Biochemist: The target is a toxin from the bacterium Caulobacter, and the sequence given here may be only one domain of it. The binder is a nanobody, a single antibody domain that usually grips its target through three loops, CDR1, CDR2 and CDR3. Residues are numbered sequentially along each chain, not by an antibody scheme.
Target sequence: MSHYELTPLARFDMREIWTYTVRQWGRRVADGYIRDLSTTLEKIAREPYVGVAAEWIEEDCRKYVFRSHVIFYTPMKEGVVVARILHQQMDAPSRLG
Starting nanobody: QVQLQESGGGSVQAGGSLTLSCAASGYTFSLVAMGWFRQAPGKENEGVAAISLAYGFTTYADSVKGRFTISRDNAKDTVYLRMNSLKPEDTAIYYCASSRRGGFGFEDYDYWGQGTQVTVSS

Backbone model:
Amino acid sequence: MSHYELTPLARFDMREIWTYTVRQWGRRVADGYIRDLSTTLEKIAREPYVGVAAEWIEEDCRKYVFRSHVIFYTPMKEGVVVARILHQQMDAPSRLG
Amino acid sequence: QVQLQESGGGSVQAGGSLTLSCAASGYTFSLVAMGWFRQAPGKENEGVAAISLAYGFTTYADSVKGRFTISRDNAKDTVYLRMNSLKPEDTAIYYCASSRRGGFGFEDYDYWGQGTQVTVSS
Repeated sequence: MSHYELTPLARFDMREIWTYTVRQWGRRVADGYIRDLSTTLEKIAREPYVGVAAEWIEEDCRKYVFRSHVIFYTPMKEGVVVARILHQQMDAPSRLG
Repeated sequence: QVQLQESGGGSVQAGGSLTLSCAASGYTFSLVAMGWFRQAPGKENEGVAAISLAYGFTTYADSVKGRFTISRDNAKDTVYLRMNSLKPEDTAIYYCASSRRGGFGFEDYDYWGQGTQVTVSS
């Protein structure tokens, strides 16, 4: 059975995404975005090699673009471990991975 | 391994301004926040300011709100502390710190710089 696990860093990233999105567009939009992001993480867990190699981060690290964010993860035996979820473009309020 | 290097400390008269810089190097992918702490002679360390690296959320000690501004430049892995309206009680060694978990407490920070002295004369 495939599943995803969030590292403490990835959990922090999701809280920051939610907080930022609440401030910009309100709670309903933020909750919807997080729900869609979580659905995407489940899809990645079922197909761990759908992302592209991101070996400059770590040997087995892969990345997958979801809307304005990049999901960094490592495949594992039955799913993935999510390392970070960073904004695709990181100027003043954003960070590049 | 993350290394932090502070710069920009020095002496200034009360009412003056200074900007501290802290450059992070090494494996910075794991960092989520950076901040500044200070220790005055005979006093305990206190958190001064912190910033989340992804979205720039800031936290300040009450004693510096309105006078100090923390900012970051993620392209350079650098944070800044602009200190305006300096007072003699701001005299301290200022330490840059970085965190893999976030927060504003001393125990939330994993990597520390060597410190830079700020001296504010009357």
Where on the toxin does the nanobody sit?

Structural biologist: On a surface made of helix, strand and loop. The helical part offers Leu9, Phe12, Glu16, Thr19, Tyr20 and Arg23. Beside it lie Ile57 and Glu58 in a loop and His69, Phe72 and Arg84 in strands. It is a mixed surface, with greasy patches broken up by charges of both signs. Everything said here about structure and binding comes from computation, not from experiment.

Biochemist: And how does the starting design use that surface?

Structural biologist: In CDR1, Tyr27 hydrogen-bonds Glu58, Phe29 lies against Ile57, Phe72 and Arg84, and Val32 meets Phe12. In CDR2, Ser52 hydrogen-bonds Glu16, while Tyr55 and Phe57 cover the helix around Tyr20. This design is the first parent, and a replacement is carried forward only if it is predicted to beat the parent of the moment.

Biochemist: The first trial is Ser30 to Pro, in CDR1.

Structural biologist: Ser30 only grazes the toxin's Leu9 and Arg84. The replacement is predicted to impair binding severely, so the parent stays. The model offers no dependable placement for the variant, so no new contacts can be read. Proline stiffens the backbone, probably a poor fit between Phe29 and Leu31, which both use their backbones to hydrogen-bond Arg84.

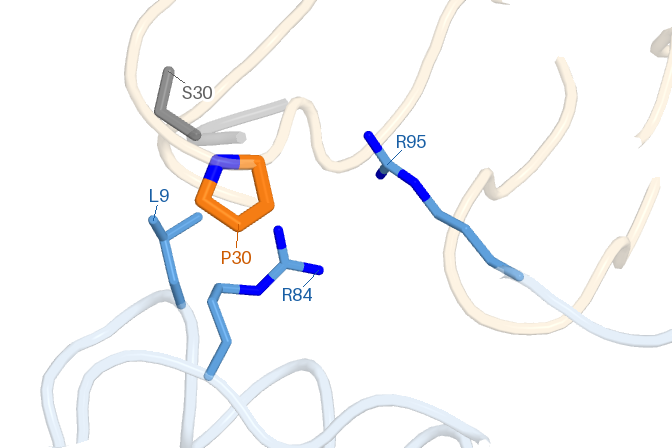
Close-up of Ser30 to Pro laid onto the earlier design's pose, with the old side chain gray, the new one orange, and the target's Leu9, Arg84 and Arg95 blue. In every panel, a dashed line is a polar contact in that particular model; a bond that most other predictions lack is treated as absent in the text.

Biochemist: Next, in CDR2, Ser52 to Asp.

Structural biologist: Ser52 hydrogen-bonds the toxin's Glu16. With Asp there, binding is predicted to be far weaker than the parent's, and the replacement is dropped. The variant's pose is too uncertain to interpret. The likely reason is charge: an acid now faces an acid.

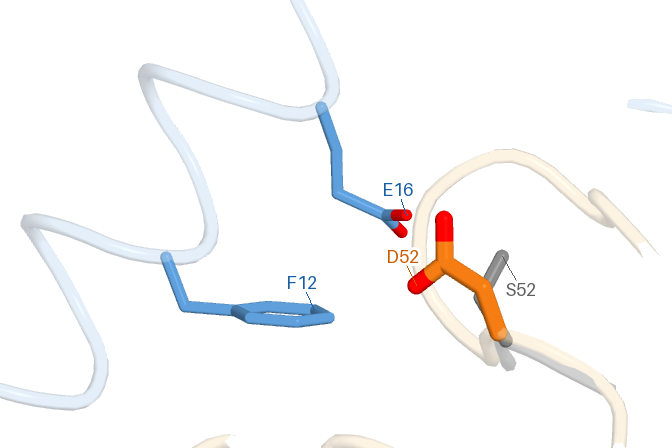
Close-up of Ser52 to Asp laid onto the earlier design's pose, with the target's Phe12 and Glu16.

Biochemist: The third trial makes a pair of replacements in CDR1, Tyr27 to His and Ser30 to Ile.

Structural biologist: Tyr27 hydrogen-bonds Glu58, and Ser30 lightly touches Leu9 and Arg84. Together the replacements are predicted to impair binding, and the parent is kept. No trustworthy set of new contacts emerges. Losing the tyrosine's bond to Glu58 may matter, but the pair cannot show which replacement does the harm.

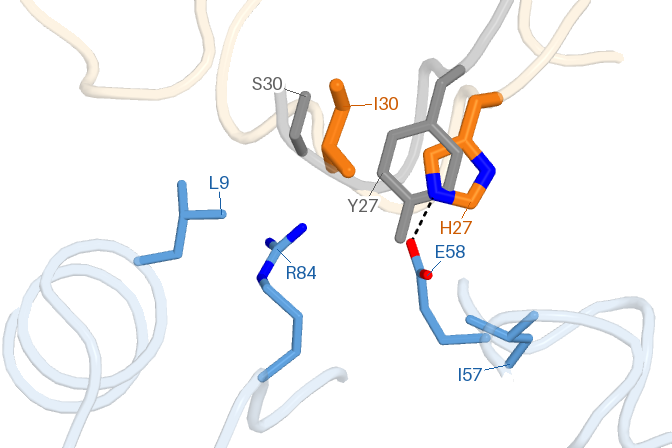
Close-up of Tyr27 to His and Ser30 to Ile, with the target's Leu9, Ile57, Glu58 and Arg84.

Biochemist: Now Tyr55 to Leu, in CDR2.

Structural biologist: Tyr55 lies against Glu16, Ile17 and Tyr20 and hydrogen-bonds His69. Leu is predicted to impair binding by a wide margin, so Tyr55 remains in the parent. The new placement is unreliable. Leucine is greasy but has neither an aromatic ring nor a hydroxyl, so it probably cannot replace both kinds of contact.

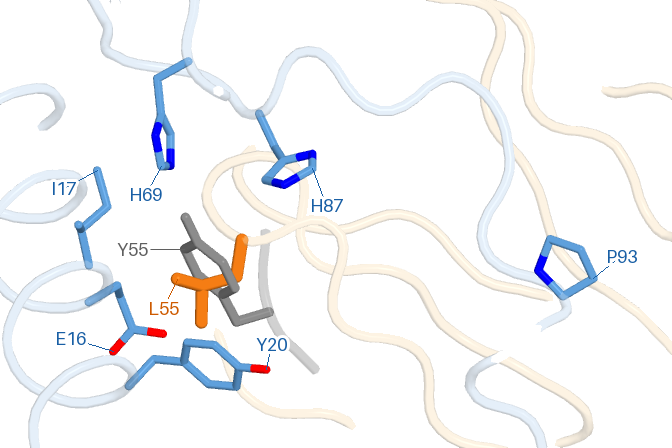
Close-up of Tyr55 to Leu, with the target's Glu16, Ile17, Tyr20, His69, His87 and Pro93.

Biochemist: Phe29 to Tyr is the fifth trial. It keeps the ring and adds a hydroxyl.

Structural biologist: Phe29 rests on Ile57, Phe72 and Arg84, and its backbone hydrogen-bonds Arg84. The replacement is predicted to impair binding relative to the parent, which does not change. The variant's contacts cannot be read with confidence. Perhaps the added polar group is unwelcome beside Ile57 and Phe72.

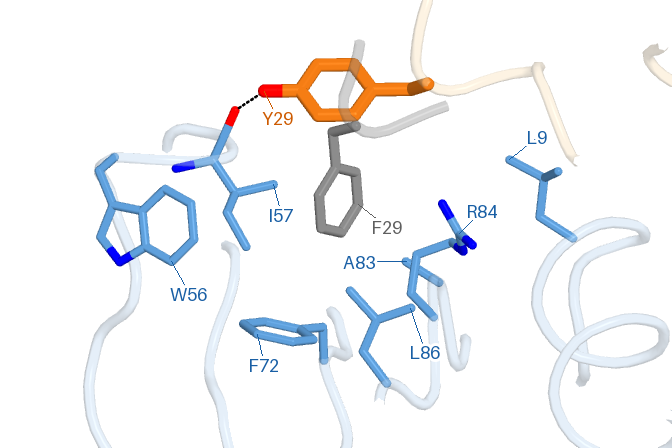
Close-up of Phe29 to Tyr, with the target's Leu9, Trp56, Ile57, Phe72, Ala83, Arg84 and Leu86.

Biochemist: The sixth trial moves to CDR3, with Gly102 to Tyr.

Structural biologist: Gly102 just brushes the toxin's Phe12. Tyr in its place is predicted to impair binding, and Gly102 stays. The model does not settle on a believable pose. Glycine has no side chain beyond a hydrogen, so a large ring may simply lack room here.

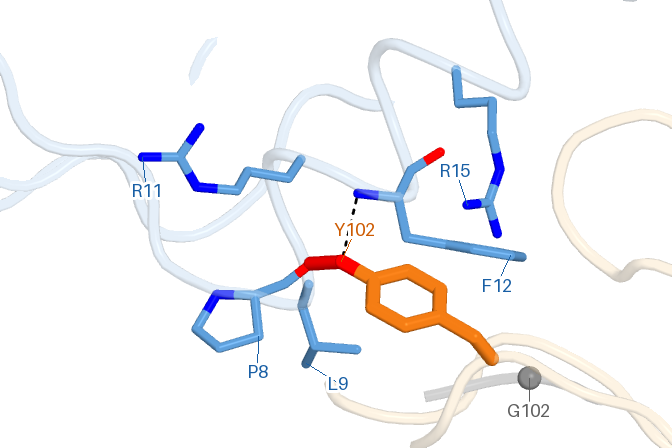
Close-up of Gly102 to Tyr, with the target's Pro8, Leu9, Arg11, Phe12 and Arg15.

Biochemist: Back to CDR2 for Ser52 to Asn, which is polar but uncharged.

Structural biologist: The residue being replaced is the one that hydrogen-bonds Glu16. Asn is predicted to impair binding, though less drastically than Asp does, and the parent keeps its serine. Again, no firm contacts can be assigned. Charge repulsion cannot be the explanation this time; asparagine's greater size may be.

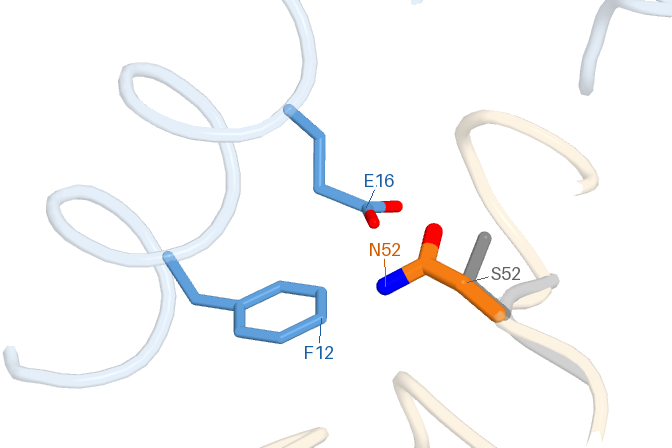
Close-up of Ser52 to Asn laid onto the earlier design's pose, with the target's Phe12 and Glu16.

Biochemist: The eighth trial is Phe57 to Ile, also in CDR2.

Structural biologist: Phe57 covers Glu16, Thr19, Tyr20 and Arg23 on the helix. The prediction is that Ile impairs binding, so the parent is unchanged. Where the variant sits remains unclear. Isoleucine is still greasy, which suggests that the flat aromatic ring itself is useful here.

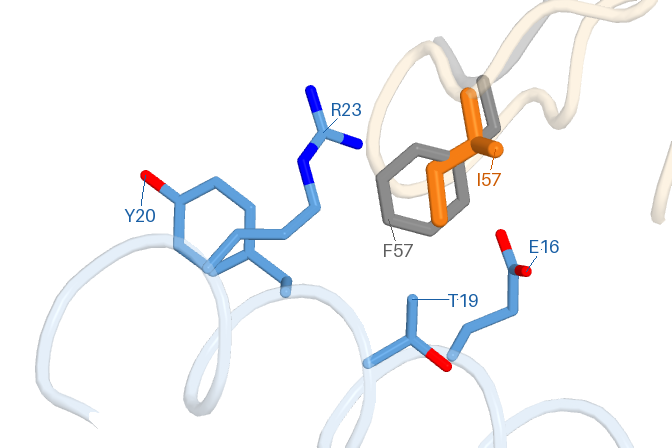
Close-up of Phe57 to Ile, with the target's Glu16, Thr19, Tyr20 and Arg23.

Biochemist: The ninth trial replaces Phe57 again, this time with Gln, and pairs it with Thr28 to Ile in CDR1.

Structural biologist: Thr28 makes no steady contact with the toxin, whereas Phe57 covers that same stretch of helix. The pair is predicted to impair binding, and neither replacement is kept. There is no secure pose to examine. Gln also lacks an aromatic ring, which fits the Ile result, but the share due to Thr28 to Ile is unknown.

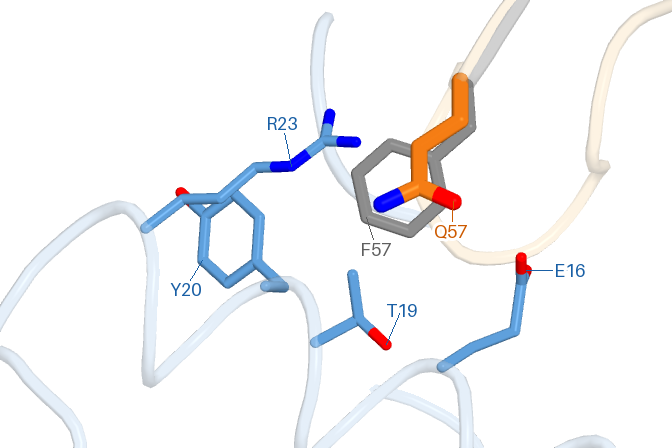
Close-up of Phe57 to Gln laid onto the earlier design's pose, with the target's Glu16, Thr19, Tyr20 and Arg23.

Biochemist: Position 30 returns in the tenth trial, as Ser30 to Asn.

Structural biologist: Ser30 does little more than graze Leu9 and Arg84. Asn is predicted to improve binding, so it is carried forward and the parent now has Asn30. The new side chain rests against Leu9. Being longer than serine, it probably covers more of the toxin's surface.

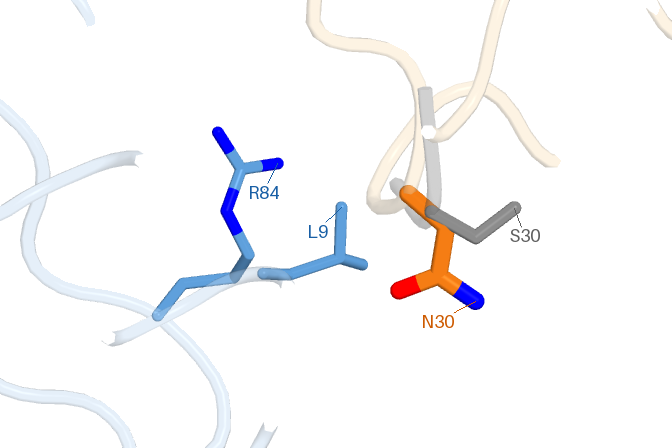
Close-up of Ser30 to Asn, with the target's Leu9 and Arg84.

Biochemist: On that new parent, the eleventh trial is Ser52 to Glu.

Structural biologist: Ser52 still hydrogen-bonds Glu16. The replacement is predicted to impair binding severely, and it is not kept. The variant has no pose worth interpreting. As with Asp, a negative charge next to Glu16 is the likely problem.

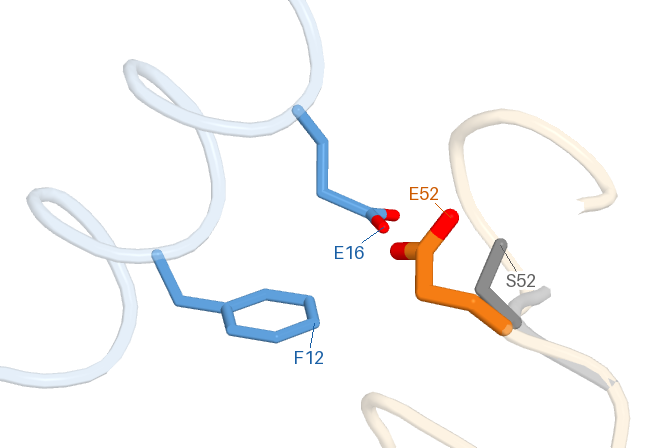
Close-up of Ser52 to Glu laid onto the earlier design's pose, with the target's Phe12 and Glu16.

Biochemist: The twelfth trial is in CDR3, Arg100 to Ser.

Structural biologist: Arg100 makes only a glancing contact with Leu9. Ser is predicted to improve binding and joins Asn30 in the parent. Yet Ser100 also makes only a glancing contact with Leu9, so the contacts do not explain the gain.

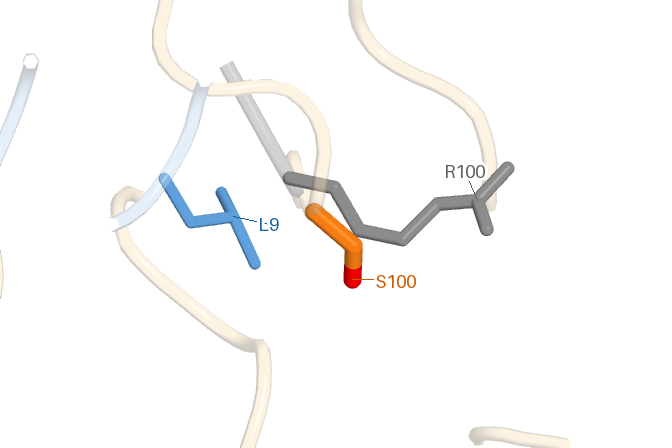
Close-up of Arg100 to Ser, with the target's Leu9.

Biochemist: Phe29 to Tyr comes back in the thirteenth trial, together with Tyr55 to Gly.

Structural biologist: Phe29 sits on Ile57, Phe72 and Arg84; Tyr55 covers part of the helix and hydrogen-bonds His69. The pair is predicted to impair binding drastically, leaving the parent as it was. No reliable contacts are available. Phe29 to Tyr is already predicted to be harmful alone, and glycine removes the whole Tyr55 side chain, so both may contribute.

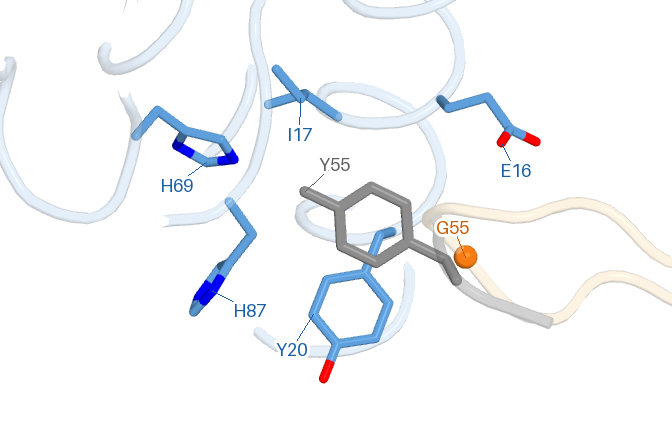
Close-up of Tyr55 to Gly laid onto the earlier design's pose, with the target's Glu16, Ile17, Tyr20, His69 and His87.

Biochemist: What of Ser52 to Trp, the fourteenth trial?

Structural biologist: The hydrogen bond to Glu16 is again what is at stake. Trp is predicted to impair binding by a large margin, and Ser52 is retained. The model finds no convincing placement. Tryptophan is far bulkier than serine, so crowding is a reasonable guess.

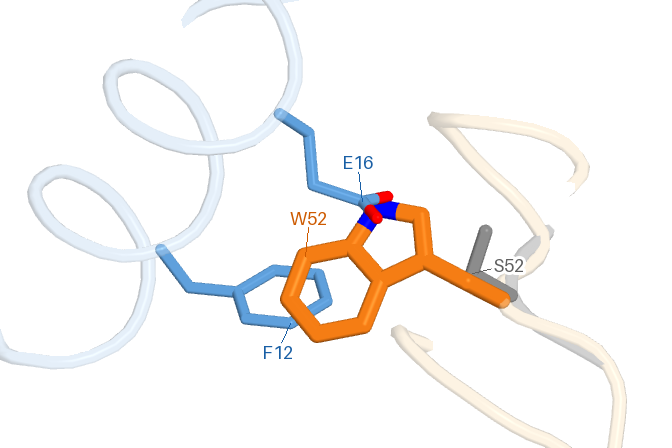
Close-up of Ser52 to Trp laid onto the earlier design's pose, with the target's Phe12 and Glu16.

Biochemist: The fifteenth trial pairs Asn30 to Lys in CDR1 with Gly103 to Ser in CDR3.

Structural biologist: Asn30 rests on Leu9, and Gly103 skims Phe12. The pair is predicted to improve binding, so both replacements enter the parent. Lys30 stays against Leu9 and adds a salt bridge with Glu58, while Ser103 still only skims Phe12. Leu31 regains its backbone hydrogen bond to Arg84, but the binder's framework residue Asp77 loses a salt bridge with Arg95. Opposite charges make Lys30 the likelier source of the gain, though the pair does not prove it.

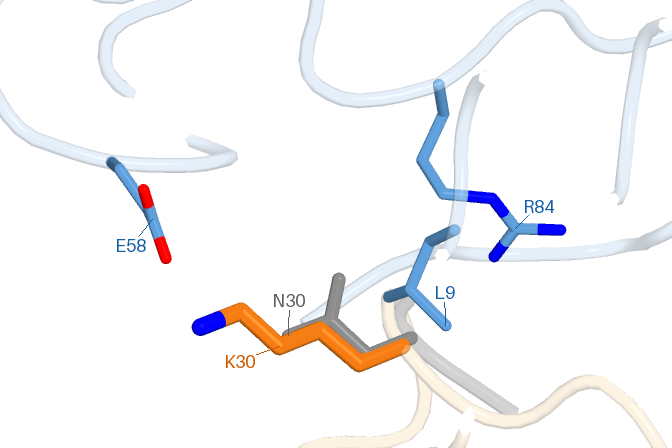
Close-up of Asn30 to Lys, with the target's Leu9, Glu58 and Arg84.

Biochemist: With Lys30, Ser100 and Ser103 in the parent, the sixteenth trial is Phe29 to Leu.

Structural biologist: Phe29 still lies on Ile57, Phe72 and Arg84. Leu is predicted to impair binding severely, so the phenylalanine stays. The resulting pose is not dependable. Leucine is nonpolar but has no ring, and that lost aromatic surface is the probable cost.

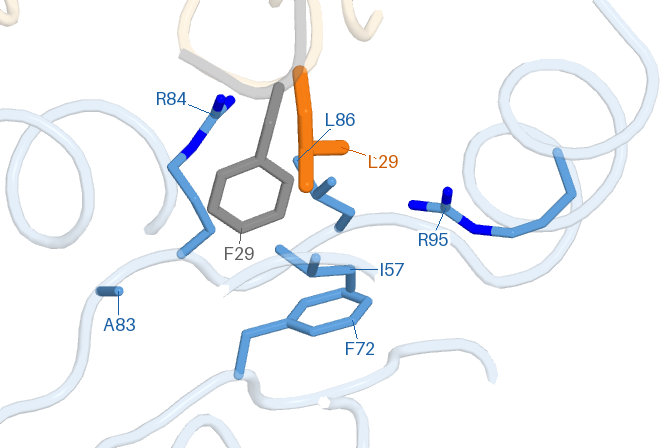
Close-up of Phe29 to Leu, with the target's Ile57, Phe72, Ala83, Arg84, Leu86 and Arg95.

Biochemist: And Phe29 to Ile, the seventeenth trial?

Structural biologist: The same contacts are at stake. This replacement, too, is predicted to impair binding severely, and it is set aside. Here the contacts can be read: Ile29 keeps the backbone hydrogen bond to Arg84, but its side chain now lies on Leu86 and Leu96. Tyr27 loses a hydrogen bond to the backbone of Ile57, and Lys30 loses both Leu9 and Glu58. A smaller side chain without a ring seems unable to hold CDR1 in place.

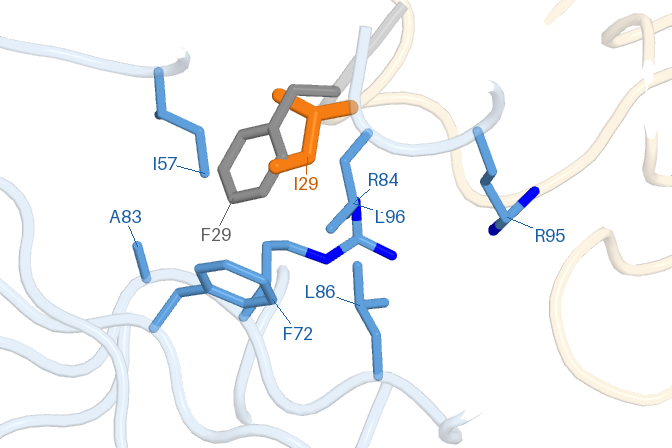
Close-up of Phe29 to Ile, with the target's Ile57, Phe72, Ala83, Arg84, Leu86, Arg95 and Leu96.

Biochemist: The eighteenth trial is Gly26 to Glu, at the start of CDR1.

Structural biologist: Gly26 has no steady contact with the toxin. Glu is predicted to impair binding, and the parent holds. Glu26 makes no steady contact either, but the whole pose shifts: Tyr27 loses its hydrogen bonds to Glu58 and the backbone of Ile57, and Lys30 loses its salt bridge with Glu58. The contacts show what is lost, not why the pose moves.

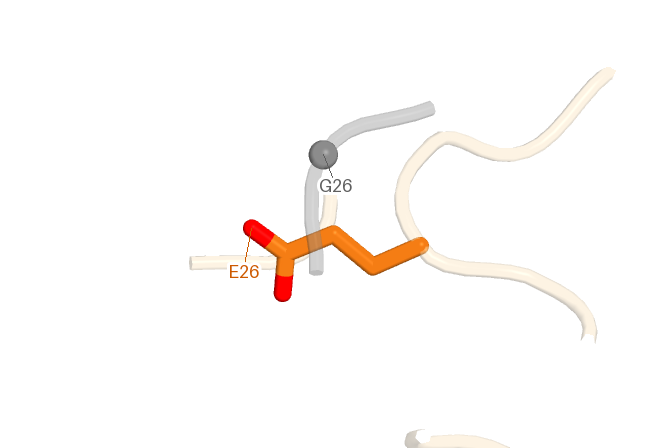
Close-up of Gly26 to Glu, with the old binder laid onto the new pose and no target residue close enough to be drawn.

Biochemist: The nineteenth trial is Leu31 to Glu.

Structural biologist: Leu31 hydrogen-bonds Arg84 through its backbone. Glu is predicted to impair binding, so Leu31 stays. Glu31 merely grazes Arg84, without a salt bridge, and the backbone bond is gone. Tyr27 also loses its hydrogen bonds to Glu58 and the backbone of Ile57. Opposite charges alone evidently do not secure a contact in this model.

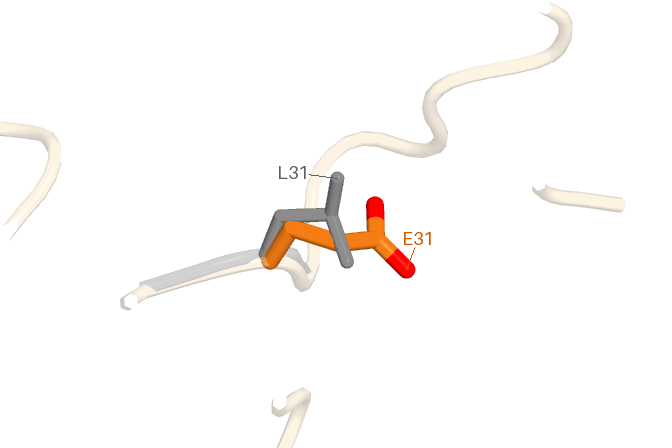
Close-up of Leu31 to Glu, with no target residue close enough to be drawn.

Biochemist: That completes the trials. Which design comes out best?

Structural biologist: The parent formed in the fifteenth trial, which differs from the start by Ser30 to Lys, Arg100 to Ser and Gly103 to Ser. It is predicted to bind far better than the starting design, though confidence in its modelled interface is only moderate.
Final nanobody: QVQLQESGGGSVQAGGSLTLSCAASGYTFKLVAMGWFRQAPGKENEGVAAISLAYGFTTYADSVKGRFTISRDNAKDTVYLRMNSLKPEDTAIYYCASSSRGSFGFEDYDYWGQGTQVTVSS

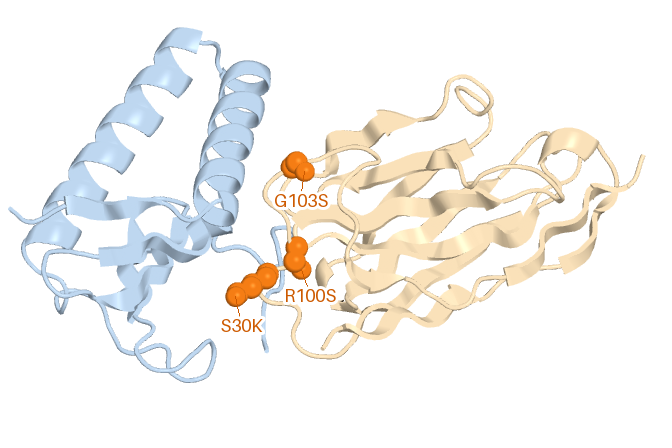
The whole final complex, with the target pale blue, the binder pale orange, and the side chains that differ from the start shown as orange spheres.

Biochemist: What, then, does this toxin want from a binder?

Structural biologist: The predictions favor aromatic side chains at the main greasy contacts. Position 29 wants phenylalanine against Ile57, Phe72 and Arg84: Leu and Ile lose the ring, and Tyr adds a polar group. Position 55 favors tyrosine, which combines a ring with a hydrogen bond to His69. Position 57 favors phenylalanine on the helix; Ile alone does worse, and Gln does worse in a pair.

Biochemist: And the polar positions?

Structural biologist: Position 52 favors a small, uncharged side chain that can hydrogen-bond Glu16. Acids there are predicted to be very harmful, as is bulky Trp, and even Asn is a step down. Position 30 favors a longer polar side chain that reaches Leu9. Lysine can also pair with Glu58, though its gain arrives together with Ser103. Tyr27 appears useful for its hydrogen bonds near Glu58, but its only direct replacement is tested in a pair.

Biochemist: What is best avoided?

Structural biologist: Proline at position 30, a large ring at position 102, and glutamate at position 26 or 31. Position 100 favors serine over arginine, for reasons the contacts leave open. Val32 and Phe104 both meet Phe12 in the final model, but neither is varied, so their importance remains untested even by prediction.